# Designing a minibinder for a PadR family regulator

A tryptophan, its broad indole ring projecting from a strand, is the landmark of this site on a PadR family transcriptional regulator from Actinomycetota. Around it lie tyrosines, lysines, a proline-containing loop and neighbouring helices.

Target sequence: MSKEQDAARLRRGVVELAVLALLHERPRYGQQLVEDLSQRPALALSAGTVYPLVSRLLKNGLIASTWQESPVGPPRKYYRLTSEGSRALAEMTRAWNALRTDVDALVKETP

Starting binder, 75 residues: SEALRAVRREAKRVARRLLRERGVSSQREKIRVLDENEDEIRDEVRAFLRRRGLSLTDDQEGEFYDILNQVPFLL

The two are predicted to dock like this:
């Protein structure tokens, strides 16, 4: 299995958490999400992956959208966390930290 | 690009049909209805592209979604 396929398998478990964390910091439009994730090589995702994820988060009520005027073009659709999204982010962050601690301990035992 | 021009034209066509079917007249309701039905519009546009043998590159996928989001303002 290629190094990229290994990284993709691990990433699938955490991409939703990463998107929610970015939107917790501030609202973003879709291409800002793609750009901000790409600044972190382990989390770089294509628009073809990010936008369907955003659509799922909208349908699940974890994020909401608003239209904002753009100084250089048509309005852009910004996404933000809902109250439910903020609660989900907090719960997922706790679960991630616990999982990371346990996995790290196991991986350290590997030669 | 030919694919993105086709996306724009077809997205508008599907959106107008959807609004007619729902009897939508106010601008606020148009935005709400089109936003709520984005999946249907997307799926129809992708089916159209497949029938025409058109495909999108990874870079064009972002533009595809941006077009879909902007449709309420392009009618």
């Amino acid at each position: 299995m290629s190094k990229e396929q290994d990284a993709a398998r691990l990433r699938r478990g955490v991409v939703e958490l990463a998107v929610l964390a970015l939107l917790h910091e501030r609202p973003r439009y879709g291409q800002q999400l793609v750009e901000d994730l790409s600044q972190r090589p382990a989390l770089a995702l294509s628009a073809g992956t990010v936008y369907p994820l955003v659509s799922r988060l909208l349908k699940n009520g974890l994020i909401a959208s608003t239209w904002q005027e753009s100084p250089v073009g048509p309005p852009r659709k910004y996404y933000r966390l809902t109250s439910e999204g903020s609660r989900a982010l907090a719960e997922m962050t706790r679960a991630w930290n616990a999982l990371r601690t346990d996995v790290d301990a196991l991986v350290k035992e590997t030669p | 690009s030919e694919a993105l021009r086709a996306v724009r034209r077809e997205a508008k066509r599907v959106a107008r049909r959807l609004l007619r079917e729902r009897g939508v007249s106010s601008q606020r309701e148009k935005i709400r209805v089109l936003d709520e039905n984005e999946d249907e519009i997307r799926d129809e546009v992708r089916a159209f592209l497949r029938r025409r043998g058109l495909s999108l590159t990874d870079d064009q996928e972002g533009e595809f979604y941006d077009i879909l989001n902007q449709v309420p303002f392009l009618l």

All structures and outcomes here are computed, and none comes from an experiment.

The binder initially meets the target with its second and third helices. On helix 2, Ile31 rests against the target's tryptophan, Trp67, while Asp35, Glu38 and Asp39 pair with target lysines. Helix 3 contributes Tyr65, Asp66, Asn69, Gln70 and Phe73. Each step makes substitutions in the parent, meaning the best binder so far, and is judged against it.

## Trp67 and its surroundings

Step 1. How does Asp39→Ser/Phe73→Met rate as a change to binding?

Prediction: Harmful, most likely. In the parent, Asp39 on helix 2 forms a salt bridge with target Lys59, and Phe73 on helix 3 lies against target Trp67 and Pro75. Serine gives up the charge, and methionine replaces a flat ring with a flexible chain. The variant has no reliable modelled placement, and either substitution could be responsible.

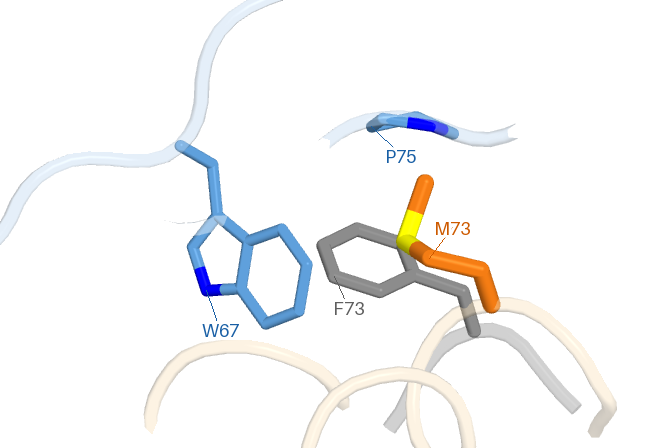
Phe73→Met beside target Trp67 and Pro75, with the old side chain gray, the new one orange and target residues blue. Only one of the repeated predictions is pictured each time, with dashes for its possible hydrogen bonds; only those that persist from model to model count as bonds in the text.

Step 2. What is the binding consequence of Glu61→Gln/Asn69→Trp?

Prediction: Reduced binding. Both positions are on helix 3, where Glu61 only grazes target Ala47 and Gly48, and Asn69 sits against target Trp67 and Lys77. A bulky indole may crowd that space, but the model finds no settled arrangement to inspect, and the charge lost at 61 may also matter.

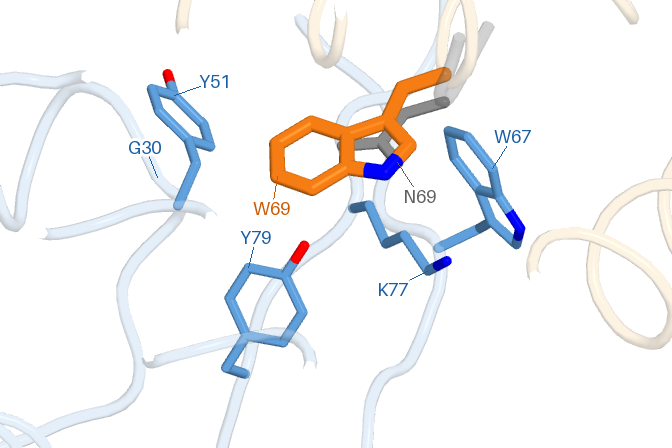
Asn69→Trp with target Gly30, Tyr51, Trp67, Lys77 and Tyr79.

Step 3. Is Phe73→Tyr a stronger or a weaker candidate?

Prediction: Weaker, it seems. Tyrosine lies against target Trp67 and Pro75 just as phenylalanine does, so the contacts do not explain the decline. Its hydroxyl may be awkward to accommodate on this largely nonpolar patch.

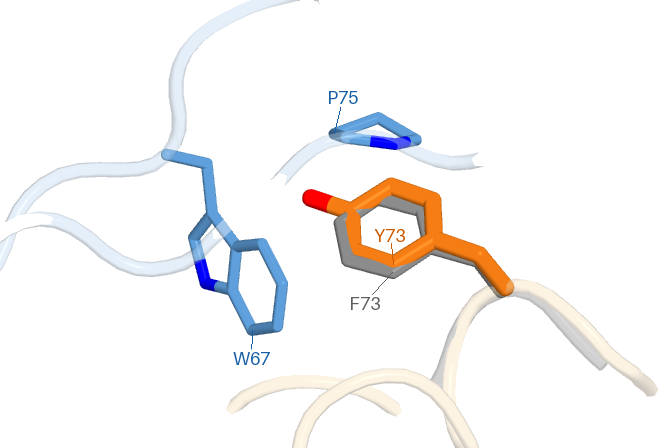
Phe73→Tyr next to target Trp67 and Pro75.

Step 4. Would one anticipate Ile31→Phe to bind less well than the parent?

Prediction: Yes, weaker binding is anticipated. Isoleucine on helix 2 nestles against target Trp67, whereas phenylalanine keeps no lasting contact with the target. Both are hydrophobic, which suggests that shape matters: the compact, branched side chain fits where the rigid ring does not.

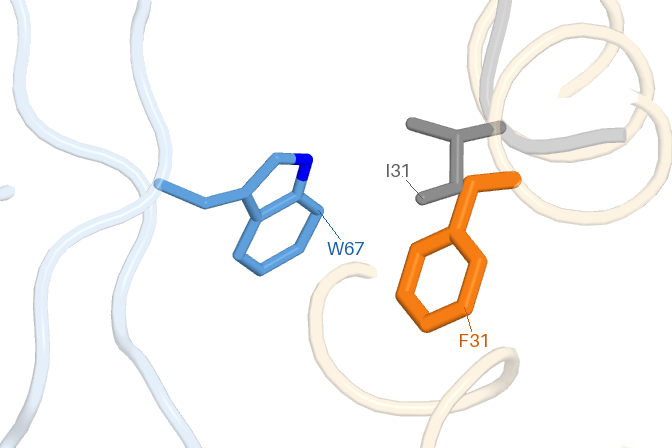
Ile31→Phe with target Trp67.

## Lys77 and the strands

Step 5. What is Asp35→Glu/Glu38→Arg/Phe73→Lys likely to do to binding?

Prediction: Likely diminish it greatly. The parent's Asp35 and Glu38 form salt bridges with target Lys77. Glutamate preserves the charge at 35, but arginine reverses it at 38, and lysine puts a charge where Phe73 covers target Trp67 and Pro75. Repulsion and lost packing are both plausible, though the variant cannot be placed with any certainty.

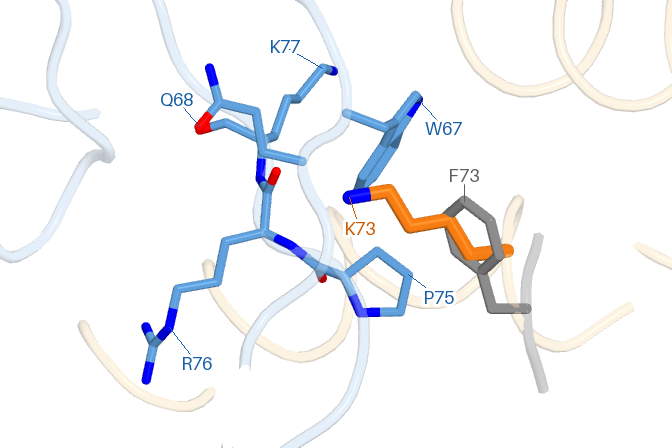
Phe73→Lys, laid onto the parent's pose, with target Trp67, Gln68, Pro75, Arg76 and Lys77.

Step 6. How does Asp35→Glu alone rate as a change to binding?

Prediction: Beneficial, most likely. Glutamate keeps the salt bridge to target Lys77 and adds a hydrogen bond to target Trp67, presumably because its extra methylene extends the carboxylate's reach. The binder's Glu38 lets go of Lys77, yet the design improves. The setback in step 5 therefore probably comes from the accompanying substitutions. This variant becomes the parent.

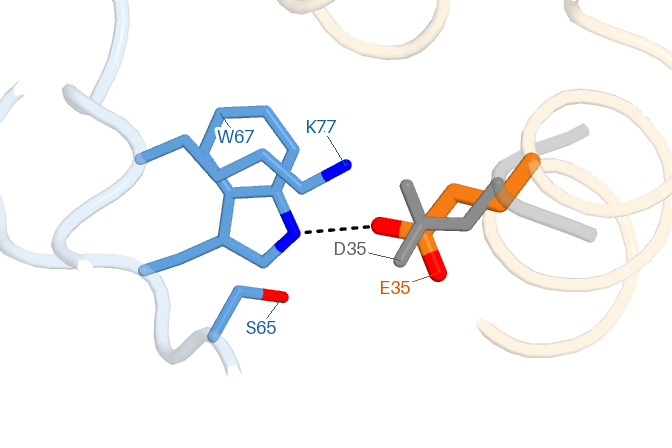
Asp35→Glu with target Ser65, Trp67 and Lys77.

Step 7. What is the binding consequence of Glu35→Tyr/Asp58→Glu/Asn69→Tyr?

Prediction: Greatly reduced binding. Tyrosine at 35 cannot form the salt bridge to target Lys77. Another ring replaces Asn69, which in this parent leans on Lys77 and hydrogen-bonds to target Tyr79. Asp58, on helix 3, has no regular contact to lose. Lost charge and crowding may combine, but no dependable bound structure emerges to confirm it.

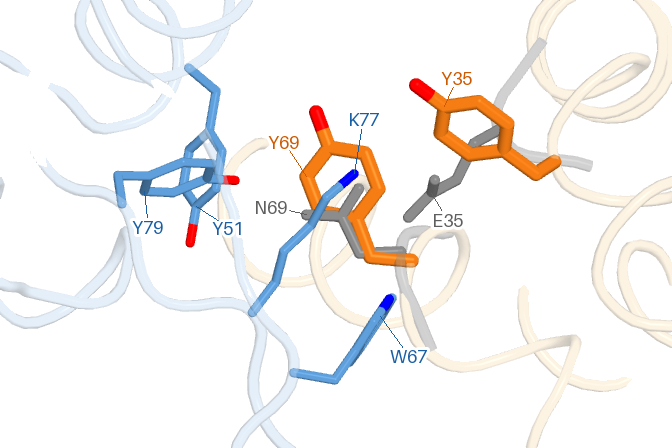
Asn69→Tyr and Glu35→Tyr with target Tyr51, Trp67, Lys77 and Tyr79.

Step 8. Is Glu35→Leu/Phe73→Ile a stronger or a weaker candidate?

Prediction: Much weaker, it seems. Leucine can make neither Glu35's hydrogen bond to target Trp67 nor its salt bridge to target Lys77. Isoleucine lacks the flat face that Phe73 presents to target Trp67 and Pro75. The binder's position becomes uncertain, and the cost cannot be divided between the substitutions.

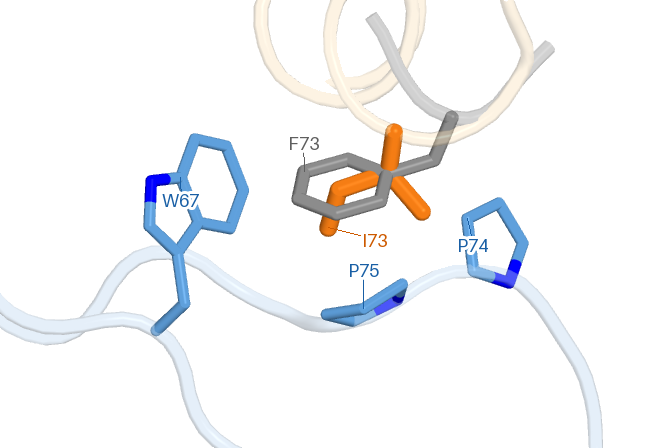
Phe73→Ile, laid onto the parent's pose, with target Trp67, Pro74 and Pro75.

## The target's helices

Step 9. Would one anticipate Glu63→Gln to bind less well than the parent?

Prediction: No, comparable binding is anticipated. This helix 3 position only brushes target Gln31, whether it carries the acid or the amide. Its charge appears to matter little, and the parent stays as it is.

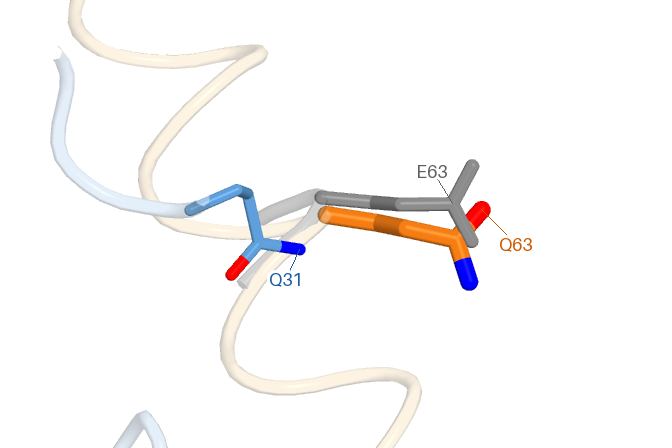
Glu63→Gln near target Gln31.

Step 10. What is Glu38→His/Glu61→Leu/Tyr65→Met likely to do to binding?

Prediction: Likely diminish it sharply. In the parent, Glu38 just skims target Ser55, and Glu61 skims target Ala47 and Gly48. Tyr65 is more engaged, resting on target Tyr51 and Pro52. Aromatic rings pair well with proline, so losing this one is a reasonable suspect. However, acidic groups are removed too, and the model offers no trustworthy placement.

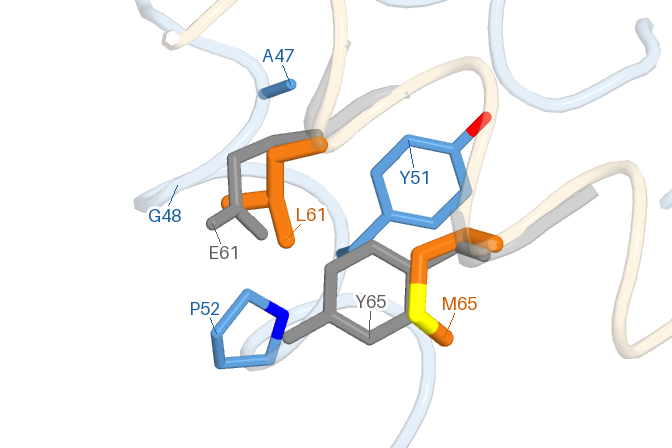
Tyr65→Met and Glu61→Leu with target Ala47, Gly48, Tyr51 and Pro52.

Step 11. How does Glu38→Asp/Asn69→Glu rate as a change to binding?

Prediction: Neutral, most likely. The shorter Asp38 turns a glancing contact with target Ser55 into a hydrogen bond and forms a salt bridge with target Lys59. Glu69 keeps asparagine's contacts with target Lys77 and Tyr79 and also lies against target Tyr51. Meanwhile, the binder's Gln70 loses its hydrogen bond to the backbone of target Pro75, which may offset the gains. The parent is retained.

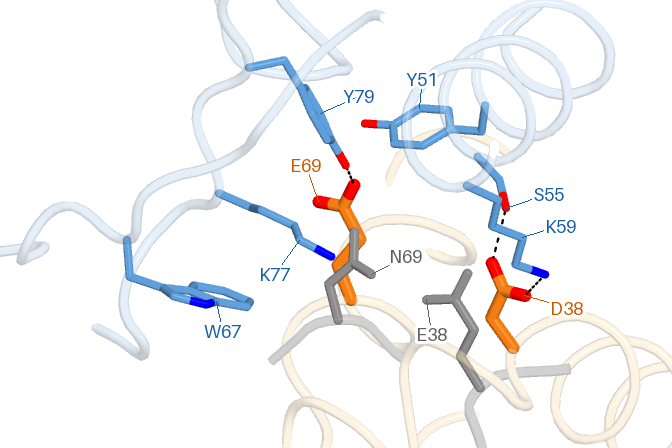
Asn69→Glu and Glu38→Asp with target Tyr51, Ser55, Lys59, Trp67, Lys77 and Tyr79.

Step 12. What is the binding consequence of Ala6→Glu/Asn69→Ser?

Prediction: Greatly reduced binding. Position 6, on helix 1, stays clear of the target. Ser69 loses asparagine's packing on target Lys77 and its hydrogen bond to target Tyr79, leaving a faint touch on target Trp67. The binder's Asp66 gains packing on target Gln31, without rescuing the design. Serine is probably too short, although an indirect effect of Glu6 cannot be excluded.

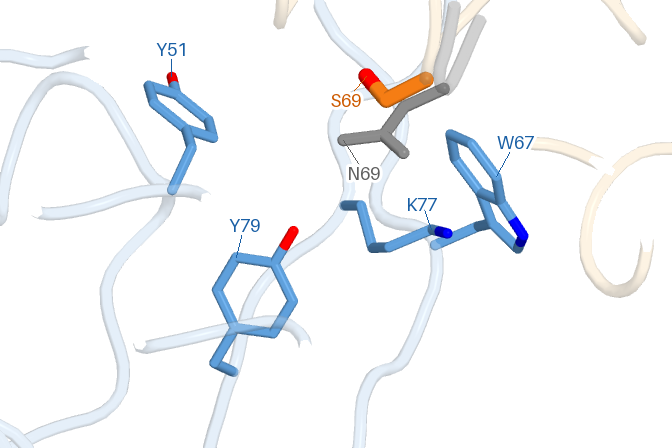
Asn69→Ser with target Tyr51, Trp67, Lys77 and Tyr79.

Step 13. Is Gln27→Leu/Glu63→Gln/Asp66→Glu a stronger or a weaker candidate?

Prediction: Stronger, it seems. On helix 3, Asp66 hydrogen-bonds to target Gln31 and Tyr51. The longer Glu66 keeps the bond to Tyr51 and packs against both residues, while the binder's Tyr65 slips off target Pro52. Gln63, neutral by itself in step 9, still only brushes target Gln31. Position 27 on helix 2 makes no lasting contact either way. Glu66 offers the most visible explanation, but Leu27 could help through the binder's own fold. All three substitutions pass into the new parent.

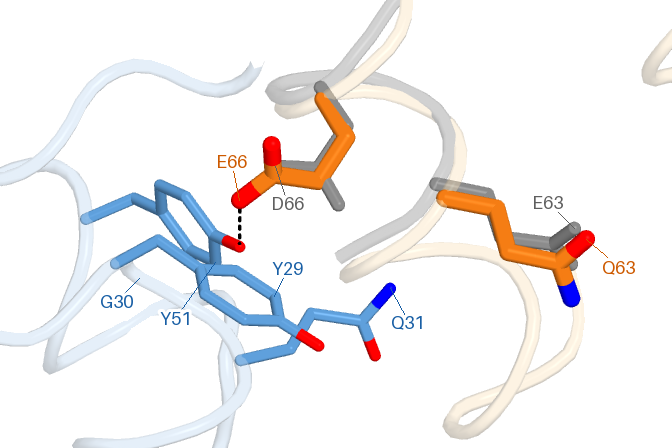
Asp66→Glu and Glu63→Gln with target Tyr29, Gly30, Gln31 and Tyr51.

Step 14. Would one anticipate Glu38→Asp/Arg46→Leu to bind less well than the parent?

Prediction: No, one would anticipate better binding. Glu38 in this parent already hydrogen-bonds to target Ser55. Aspartate keeps that bond and takes over the salt bridge to target Lys59 from the binder's Asp39. Position 46, also on helix 2, remains out of contact. Elsewhere, the binder's Ile31 regains its packing on target Trp67, and its Glu61 and Tyr65 settle against target Ala47, suggesting a better seating overall. Asp38 also appears in the neutral step 11, so it cannot claim sole credit. Both substitutions are carried forward.

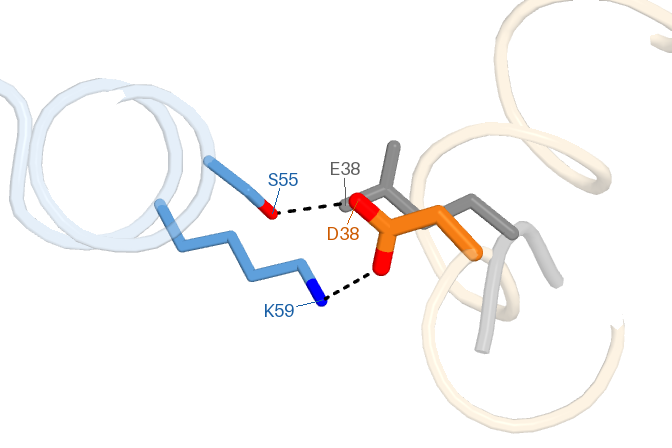
Glu38→Asp with target Ser55 and Lys59.

## Tyr51 and Tyr79

Step 15. What is Val7→Ala/Asn69→Glu likely to do to binding?

Prediction: Likely little or nothing. Position 7 on helix 1 does not engage the target. Glu69 preserves the hydrogen bond to target Tyr79 and adds packing on target Tyr51 and Lys77. The binder's Glu66, however, leaves target Gln31 and Tyr51 for a salt bridge with target Arg76. This looks like an even trade, and the parent is unchanged.

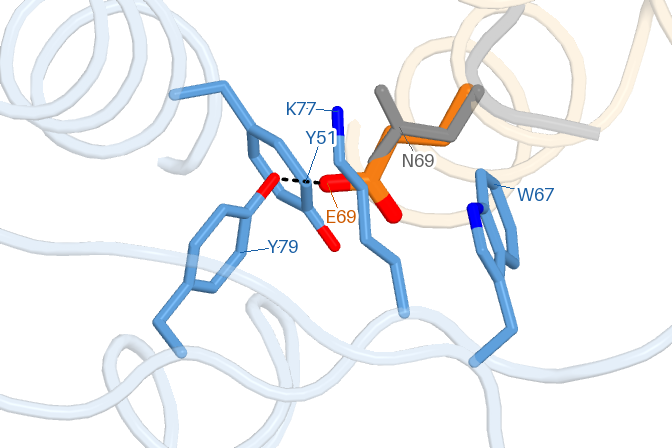
Asn69→Glu with target Tyr51, Trp67, Lys77 and Tyr79.

Step 16. How does Ile31→Gln/Glu36→Gln/Asn69→Arg rate as a change to binding?

Prediction: Very harmful, most likely. Glutamine at binder position 31 scarcely reaches target Trp67, where isoleucine packs. Position 36 on helix 2 grazes target Lys59 before and after. Arg69 keeps the hydrogen bond to target Tyr79, bonds to target Ser55 and the backbone of target Tyr51, and lies against Tyr51 as well. These additions do not save the variant. Lost packing, or a shift toward positive charge near the target's lysines, may outweigh them.

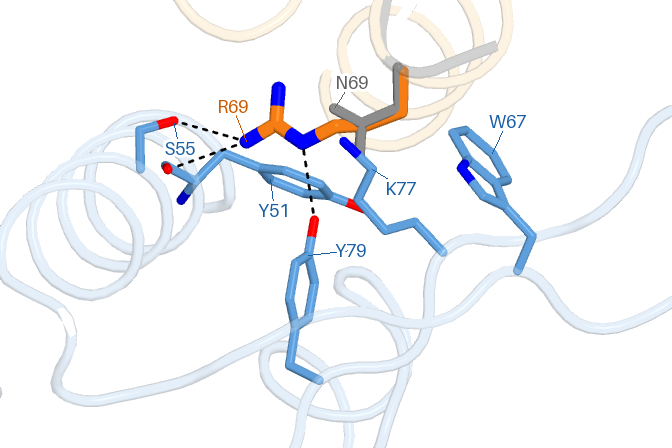
Asn69→Arg with target Tyr51, Ser55, Trp67, Lys77 and Tyr79.

## The whole interface

The best design is the one from step 14, carrying Gln27→Leu/Asp35→Glu/Glu38→Asp/Arg46→Leu/Glu63→Gln/Asp66→Glu. It is predicted to bind far better than the starting binder, with a well-defined modelled interface.

Final binder: SEALRAVRREAKRVARRLLRERGVSSLREKIRVLEENDDEIRDEVLAFLRRRGLSLTDDQEGQFYEILNQVPFLL

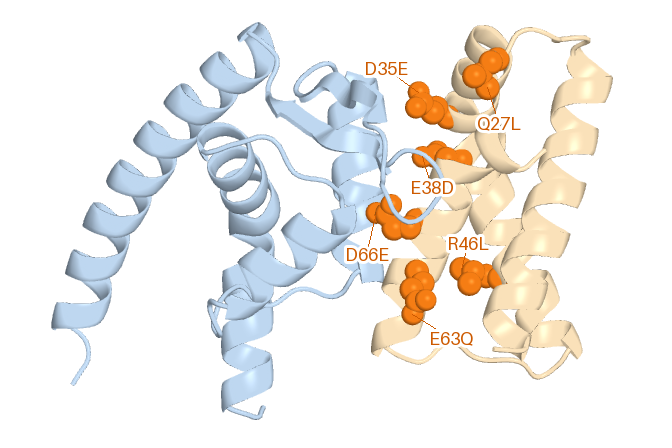
The final complex, with the target pale blue, the binder pale orange and side chains that differ from the start as orange spheres.

What does this target want from a binder? Around target Trp67, the predictions favor well-fitted nonpolar side chains: branched Ile31, and Phe73, which also covers target Pro75. For the target's lysines they favor acids of suitable length, with Glu35 reaching Lys77 and Asp38 joining Ser55 and Lys59.

Along binder helix 3, the favored design lays the ring of Tyr65 across target Ala47, Gly48, Tyr51 and Pro52. Glu66 packs on target Gln31 and Tyr51 and hydrogen-bonds to the latter. Position 69 appears to suit a medium-sized polar residue that bonds to target Tyr79, either asparagine or, with comparable results, glutamate. Glu61 and Gln70 bond to the target backbone at Gly48 and Pro75 respectively, and the backbone of Gly62 bonds to target Gln31.

The predictions disfavor phenylalanine at 31 and tyrosine at 73, each tested alone. On the less direct evidence of combined substitutions, they also argue against nonaromatic residues at 65 or 73, an uncharged residue at 35, a bulky ring or serine at 69, and added positive charge near the target's lysines.